# Changing a minibinder against the ribonuclease VapC

The starting design is a helical minibinder of 82 residues: MTPMEKIFYYIDKSDYSERNKNQLKLYAILIEDAYKREKRGEKLTPEGKEFAKFYRENRDGFLEALVKYLKERGRLPGRRRR

Its target is the bacterial ribonuclease VapC: MSPVLLDTGPLVALVVGTDARHGWAIDQLKSMAPPLITCEAVIAEACFLLKREKLDPTEVIRLARAGLFEVRFDFGREAAVLQELMTRYRDQPMSFADACLVRLAELHPQSSVWTLDRDFKIYRRNRRSSIPLISPFD

Backbone model:
């Protein structure tokens, strides 16, 4: 099974039963092999979004403990690459979490990024290569 | 049909609300995954060990057992919803 890199959108969709993509996210997860791989930036974004919706952000943590995802990203080790990525994409709406996921895609060359964000079609791994995506838009 | 496809089929045929159906599906996936990891000899969290045990012990009547399990843990409402 190819590694799946988990973005904020699908994580929130799994947690929030009223999310428009909730059913789709569950159906996609059926064909994946947990744990999904992610970074703390994605977890922080998901927790923020849940709190904004007046939901319990600890539900994100519960899913990690249940085996859904793991963090496999070391900010200190990757900081120089992250700075370069965010500089390269300064004219795009690249978040810090997006930069981390692009770097994870470089670190896991056989992975796909699971995302709801069309901007991942713009980002490249290793400067030139498209990033394989799992998404509702293709 | 795979075991998970069968479980989804029975969940979809049930009278549970869409939210409860999706909660059941989510945990069914994670519980089966824990069992698969155990079979591969992977180290499990305490919750993963509990899930793998649940899967082994509840192969027959899985959906009924899962509903009871999640209700006891506050993961499903105590009544059906639409």
């Amino acid at each position: 099974m190819s590694p799946v890199l988990l973005d904020t959108g699908p994580l929130v969709a799994l947690v929030v039963g009223t999310d428009a993509r909730h059913g789709w996210a569950i159906d996609q997860l059926k064909s994946m092999a947990p744990p999904l791989i992610t970074c703390e930036a994605v977890i922080a974004e998901a927790c923020f979004l849940l709190k904004r919706e007046k939901l319990d952000p600890t539900e994100v943590i519960r899913l990690a403990r249940a085996g859904l995802f793991e963090v496999r990203f070391d900010f200190g080790r990757e900081a120089a690459v992250l700075q370069e990525l965010m500089t390269r994409y300064r004219d795009q709406p690249m978040s810090f979490a997006d930069a981390c996921l692009v770097r994870l895609a470089e670190l896991h060359p056989q992975s796909s990024v699971w995302t709801l964000d069309r901007d991942f079609k713009i980002y490249r791994r290793n400067r030139r290569s498209s990033i394989p995506l799992i998404s509702p838009f293709d | 049909m795979t075991p998970m496809e069968k479980i989804f089929y029975y969940i979809d045929k049930s009278d549970y609300s869409e939210r409860n159906k999706n909660q059941l599906k989510l945990y069914a996936i994670l519980i089966e995954d824990a069992y698969k990891r155990e079979k591969r000899g992977e180290k499990l969290t305490p919750e993963g060990k509990e899930f793998a045990k649940f899967y082994r012990e509840n192969r027959d009547g899985f959906l009924e057992a899962l509903v009871k399990y999640l209700k006891e843990r506050g993961r499903l409402p105590g009544r059906r919803r639409r």

All structures and binding effects here are computed, not measured, and may be mistaken.

The binder's second helix supplies much of the interface, running from the target's H22 past I26, L29 and K30 to L68, P34 and P35. From the first helix, the binder's F8 leans on the target's I26 and K30, while the third helix lies against the target's R65 and A66. Each round alters the template, meaning the best design so far.

## F8->L, L26->F and F51->A

What happens when the binder's F8 and F51 lose their rings and L26 gains one?

The variant comes out far behind in the prediction and has no reliable placement. In the template, F8 and L26 both touch the target's I26, and F51 covers its A66. Hydrophobic fit may suffer at any of these spots.

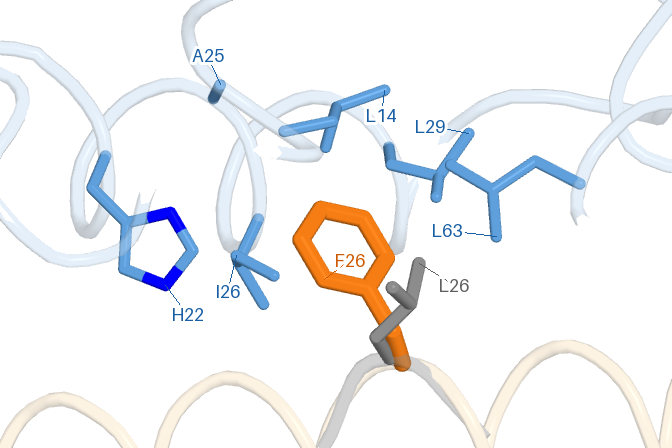
L26->F is overlaid on the template's pose near the target's I26, L29 and L63, with the old side chain gray, the new one orange and target residues blue. The close-ups each come from a single predicted structure, whose polar contacts are dashed; the text goes by what most predictions agree on, which may be fewer bonds.

## Y27->V and I29->N

Can the second helix take valine at 27 and asparagine at 29?

This pair underperforms badly in silico, and its position on the target becomes uncertain. The template's Y27 only grazes the target's R62 and L63, whereas I29 sits against L29 and K30. An amide may suit that greasy contact poorly, though neither change is isolated.

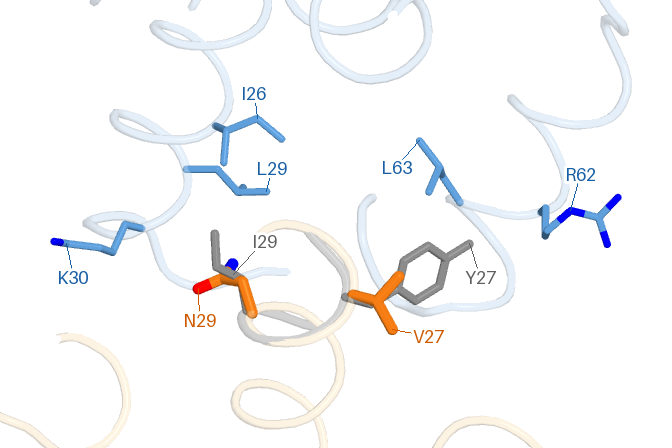
I29->N and Y27->V are overlaid on the template's pose beside the target's L29, K30, R62 and L63.

## F8->E and K25->F

How does the binder fare with an acid at 8 and a ring at 25?

It comes out behind in the prediction. E8 stays against the target's K30 but gives up I26, while F25 keeps the lysine's contact with I26 and adds K30. The new ring may not make up for the hydrophobic cover lost at 8.

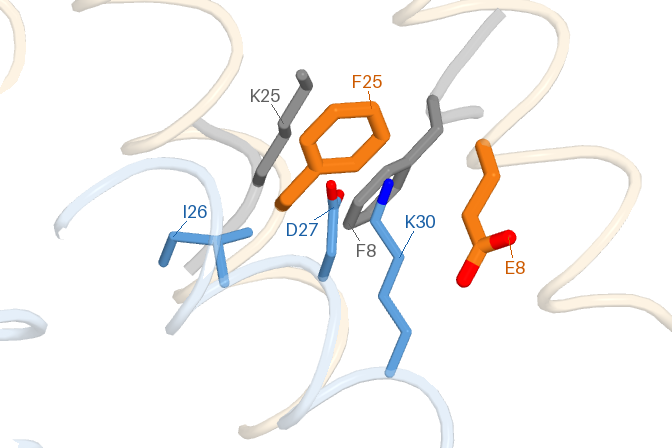
F8->E and K25->F appear with the target's I26, D27 and K30.

## K25->G, I29->V and D33->M

What comes of shrinking the binder's 25 and 29 and placing methionine at 33?

In silico, the result underperforms by a wide margin, with no convincing docked arrangement. The original side chains meet the target's I26, L29, K30 and P34. Shortening two of them plausibly removes useful surface, but the three changes cannot be judged separately.

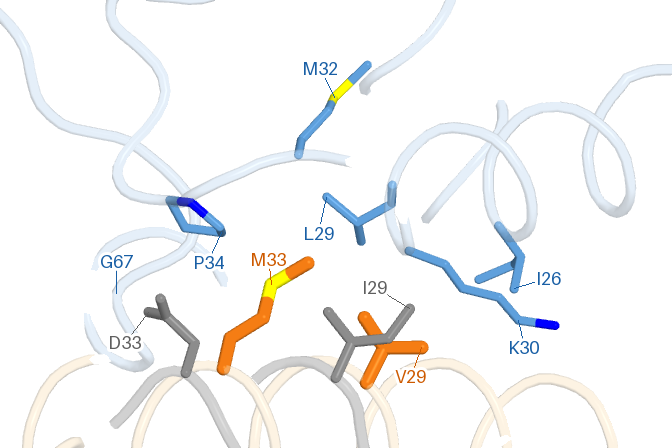
I29->V and D33->M are drawn with the target's L29, K30 and P34.

## L26->T, R37->P and E47->D

Does the binder accommodate threonine at 26, proline at 37 and a shorter acid at 47?

The prediction puts it far behind and cannot place it dependably. In the template, L26 touches the target's I26, E47 touches R65 and A66, and R37 lies on P35 while hydrogen-bonding to the G67 backbone. Proline cannot supply that bond and tends to distort helices, which is one possible cause.

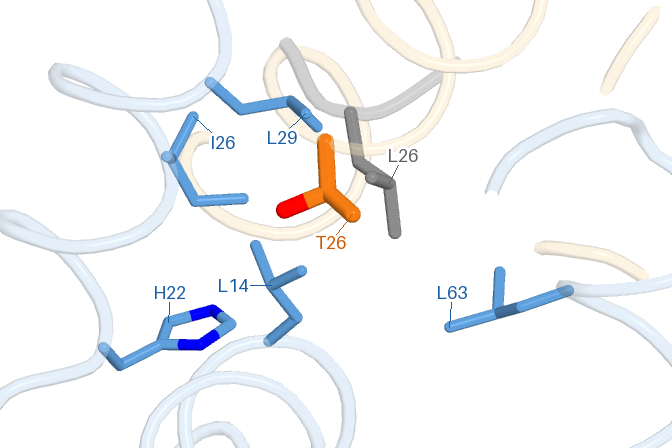
L26->T is overlaid on the template's pose near the target's I26, L29 and L63.

## N22->V

How does a hydrophobic valine do in place of the binder's N22?

It heavily underperforms in silico, leaving the binding mode unresolved. N22 rests against the target's H22, and a small polar side chain may suit that histidine better than a branched, greasy one.

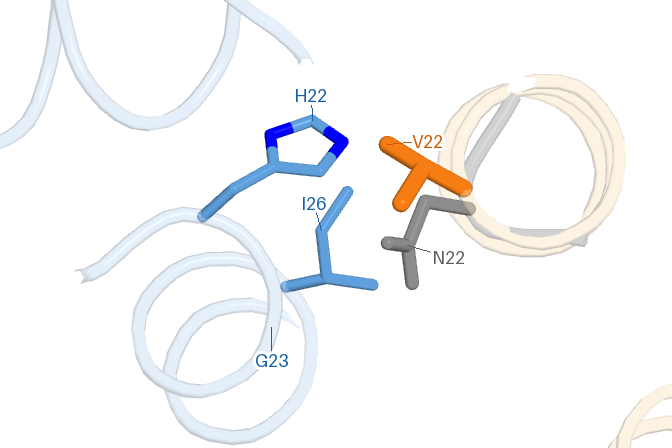
N22->V is overlaid on the template's pose by the target's H22, G23 and I26.

## I29->T

What if the binder's 29 keeps its branched shape but acquires a hydroxyl?

The design comes out far behind in the prediction, without a trustworthy pose. Threonine offers the target's L29 and K30 less hydrocarbon than isoleucine, a loss that this particular template may be unable to absorb.

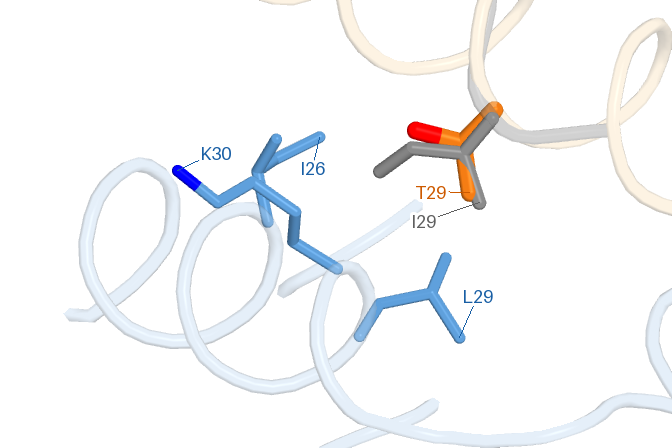
I29->T is overlaid on the template's pose beside the target's I26, L29 and K30.

## D33->G

What follows from removing the side chain at the binder's 33?

The variant outperforms by a wide margin in silico and becomes the template. D33 lies against the target's P34; G33 makes no lasting contact, and the binder's L30 reaches P34 instead. The binder's R37 gains a salt bridge to the target's E70, although R37 and T45 lose their hydrogen bonds to the target's backbone at G67 and R65. Clearing an acid from beside a nonpolar proline probably lets the helix settle more comfortably.

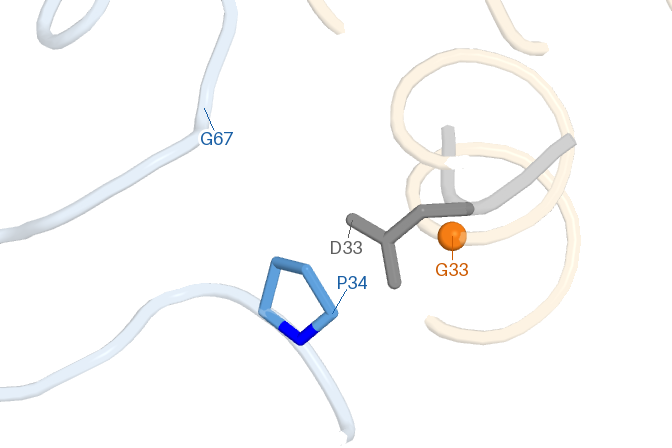
D33->G is shown with the target's P34 and G67.

## N22->Y and R37->K

How do tyrosine at the binder's 22 and lysine at 37 compare with the template?

They come out behind in the prediction. Y22 adds the target's G23 to the asparagine's contacts with H22 and I26, and K37 preserves both the P35 contact and the E70 salt bridge. These contacts do not explain the decline.

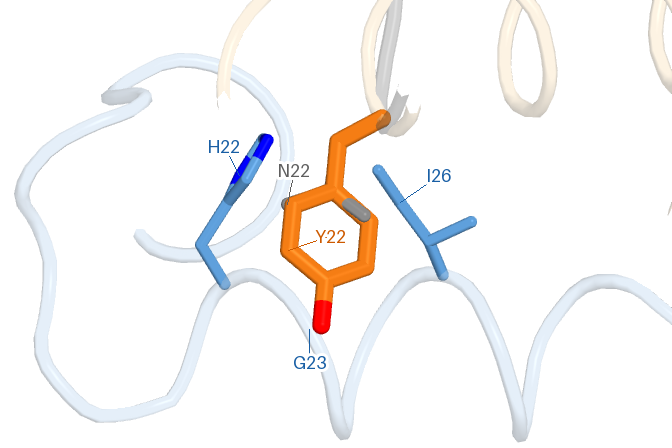
N22->Y appears with the target's H22, G23 and I26.

## L26->F

On its own, what does phenylalanine do at the binder's 26?

It underperforms severely in silico. Leucine touches the target's I26 and L63, and the ring extends to L14, L29 and L68 as well. The binder's T45 recovers its hydrogen bond, but F8 leaves the target's I26 and L30 leaves P34. The larger side chain may pry its neighbours out of position.

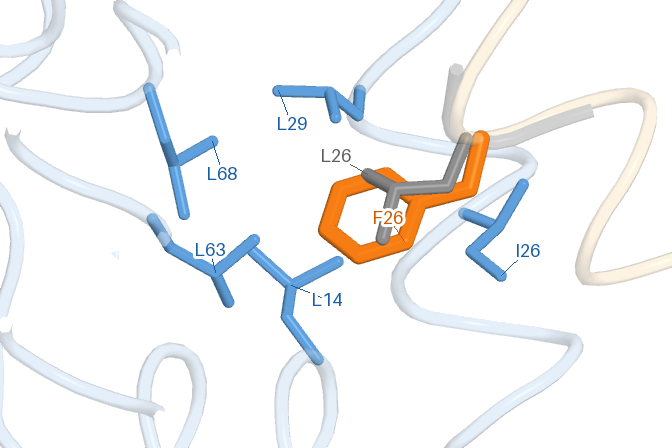
L26->F is drawn among the target's L14, I26, L29, L63 and L68.

## M4->D and K25->Q

What is the effect of an acid at the binder's 4 and a neutral amide at 25?

Together they come out behind in the prediction. M4 rests on the target's K30, but D4 fails to engage it despite the opposite charge. Q25 keeps the target's I26 and hydrogen-bonds to K30, while the binder's F8 loses I26. The lost nonpolar contacts may outweigh the new bond.

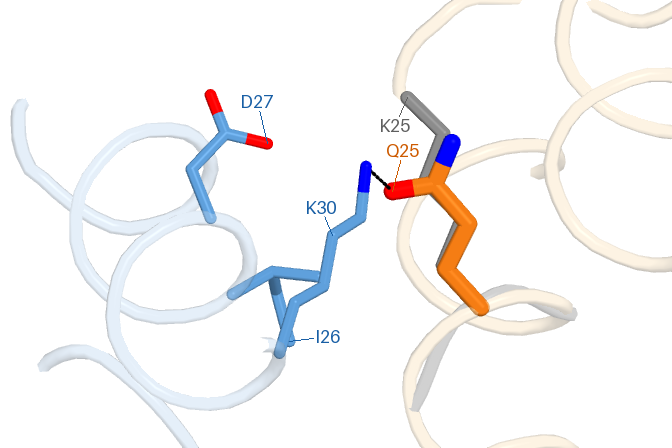
K25->Q is shown with the target's I26, D27 and K30.

## F8->Y, I29->L and F51->A

How does the binder respond to a hydroxyl at 8, leucine at 29 and alanine at 51?

The combination greatly underperforms in silico. Y8 loses the target's I26, the leucine loses P34, and A51 no longer reaches A66, though the binder's L30 now does. The binder's K25 also leaves I26 and approaches the target's similarly charged K30. The packing seems to loosen in several places at once.

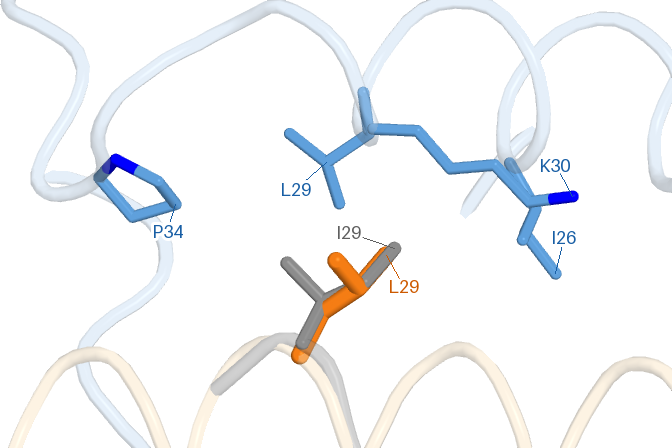
I29->L appears with the target's I26, L29, K30 and P34.

## I29->T, F51->Y and P77->K

What does threonine at the binder's 29 do alongside tyrosine at 51 and lysine at 77?

This set comes out ahead in the prediction and is carried forward. T29 holds the target's L29 and P34 but releases K30, Y51 stays on A66, and position 77 remains free of steady contact. The binder's F8 shifts from the target's I26 to D27, and K25 forms a salt bridge with D27, perhaps offsetting the approach of the binder's acidic D12. The binder's L30 loses the target's P34, and R75 loses a salt bridge to E59.

Threonine's different showing here could reflect G33 or the accompanying changes, so it cannot take the credit alone.

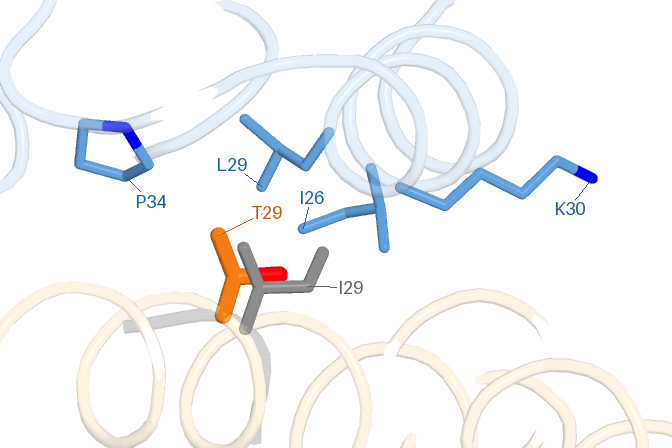
I29->T is drawn with the target's I26, L29, K30 and P34.

## M4->F

How does a ring compare with methionine at the binder's 4?

Phenylalanine underperforms in silico. Both side chains rest on the target's K30, and the binder's R75 even regains its salt bridge to the target's E59, so the contacts offer no clear reason.

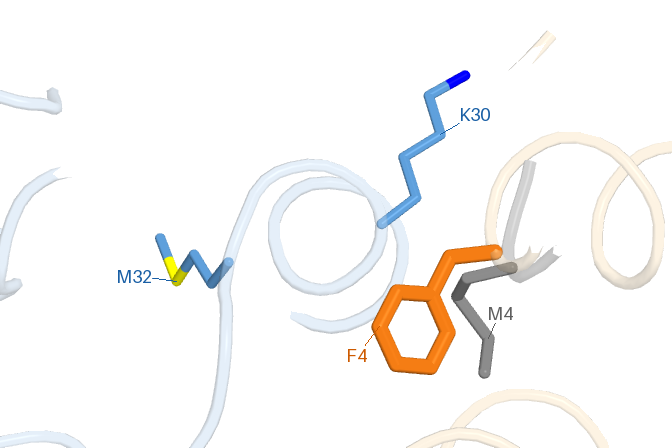
M4->F is shown beside the target's K30 and M32.

## E5->K and G48->M

What results from reversing the charge at the binder's 5 and adding a side chain at 48?

The pair comes out ahead in the prediction and forms the new template. Unlike E5, K5 lies against the target's K30, presumably through its hydrocarbon stem. G48 only brushes the target's R65, whereas M48 covers A66 and G67, a small-residue patch that seems to have room for it. The binder's E47 moves from the target's R65 to A66, and R75 stops resting on R62. Either change could be behind the gain.

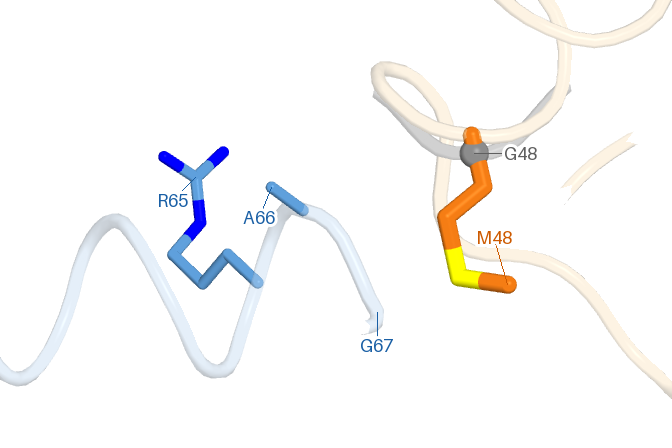
G48->M appears with the target's R65, A66 and G67.

## L26->N

Can a polar residue of similar size stand in for the binder's L26?

Asparagine comes out far behind in the prediction, with no credible placement. Leucine lies against the target's I26 in a hydrophobic area, where an amide would probably lack hydrogen-bond partners.

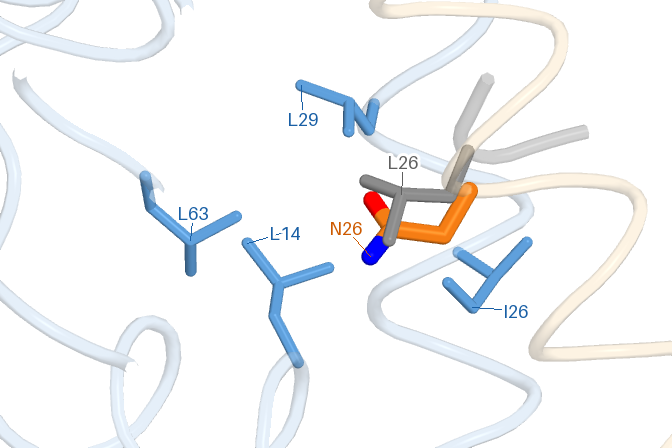
L26->N is overlaid on the template's pose near the target's L14, I26, L29 and L63.

## K25->R

Are lysine and arginine interchangeable at the binder's 25?

Arginine underperforms in silico. It keeps the target's I26 but loses the salt bridge to D27. That loss may be decisive, since the other shifts look helpful: the binder's R75 pairs with the target's E59, and its D12 and E42 withdraw from the target's acidic D27 and E70.

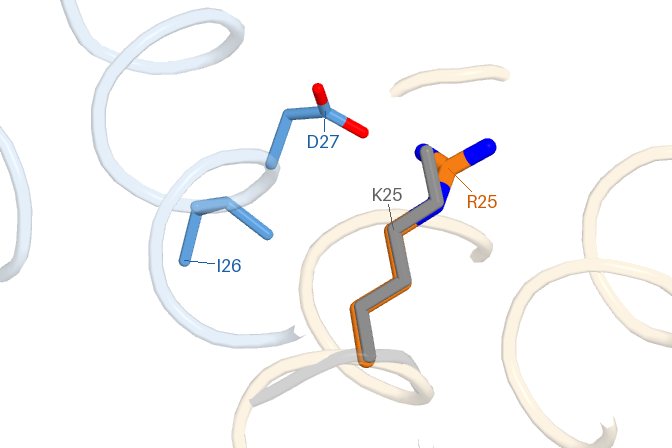
K25->R is drawn with the target's I26 and D27.

## T29->I, M48->P and Y51->F

What happens if the binder's 29 and 51 revert while 48 becomes proline?

The variant comes out behind in the prediction. I29 regains the target's K30 and F51 keeps A66, but P48 only skims the patch that methionine covers. The binder's L30, E47 and R75 pick up contacts, while K5 loses the target's K30 and F8 loses D27 and L29. Proline may unsettle the third helix, though its effect is not isolated.

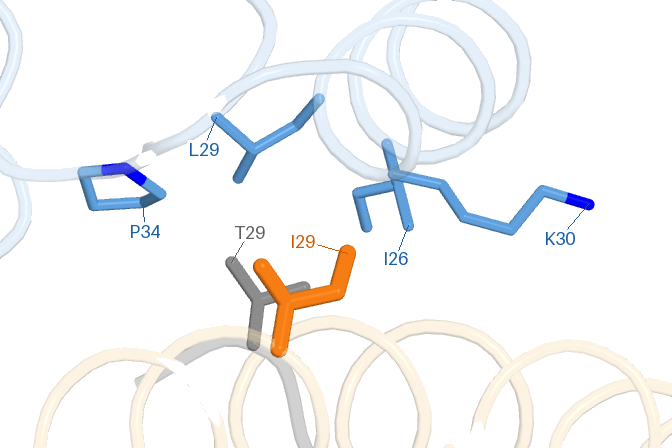
T29->I is shown with the target's I26, L29, K30 and P34.

## What this target wants from a binder

The best design combines D33->G, I29->T, F51->Y, P77->K, E5->K and G48->M. It comes out far ahead of the start in the prediction, with a confidently modelled interface.

Its sequence is: MTPMKKIFYYIDKSDYSERNKNQLKLYATLIEGAYKREKRGEKLTPEMKEYAKFYRENRDGFLEALVKYLKERGRLKGRRRR

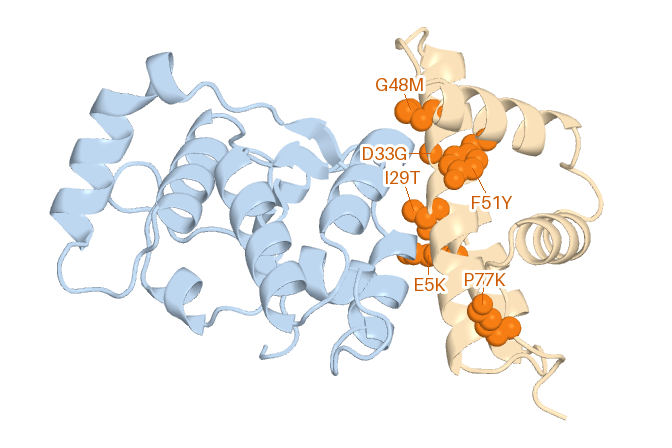
The final complex has the target in pale blue, the binder in pale orange and the side chains that differ from the start as orange spheres.

On the binder's second helix, the predictions favor leucine at 26 against the target's I26, asparagine at 22 beside H22, and lysine at 25 to pair with D27. Glycine at 33, near the target's P34, gives the clearest single gain. The binder's L30 meets the target's A66 and L68, and R37 links P35, G67 and E70. Position 29 appears to depend on context, with threonine favored only in combination.

On the flanking helices, the predictions favor the binder's M4, K5 and F8 around the target's K30, and M48 with an aromatic residue at 51 over A66. Apart from position 4, that evidence comes from grouped changes.

They argue against a ring or a polar group at the binder's 26, valine at 22, arginine at 25 and phenylalanine at 4. Helical prolines and alanine at 51 are also suspect, though never tried alone. For this target, a well-fitted side chain appears to matter more than one that touches as much as possible.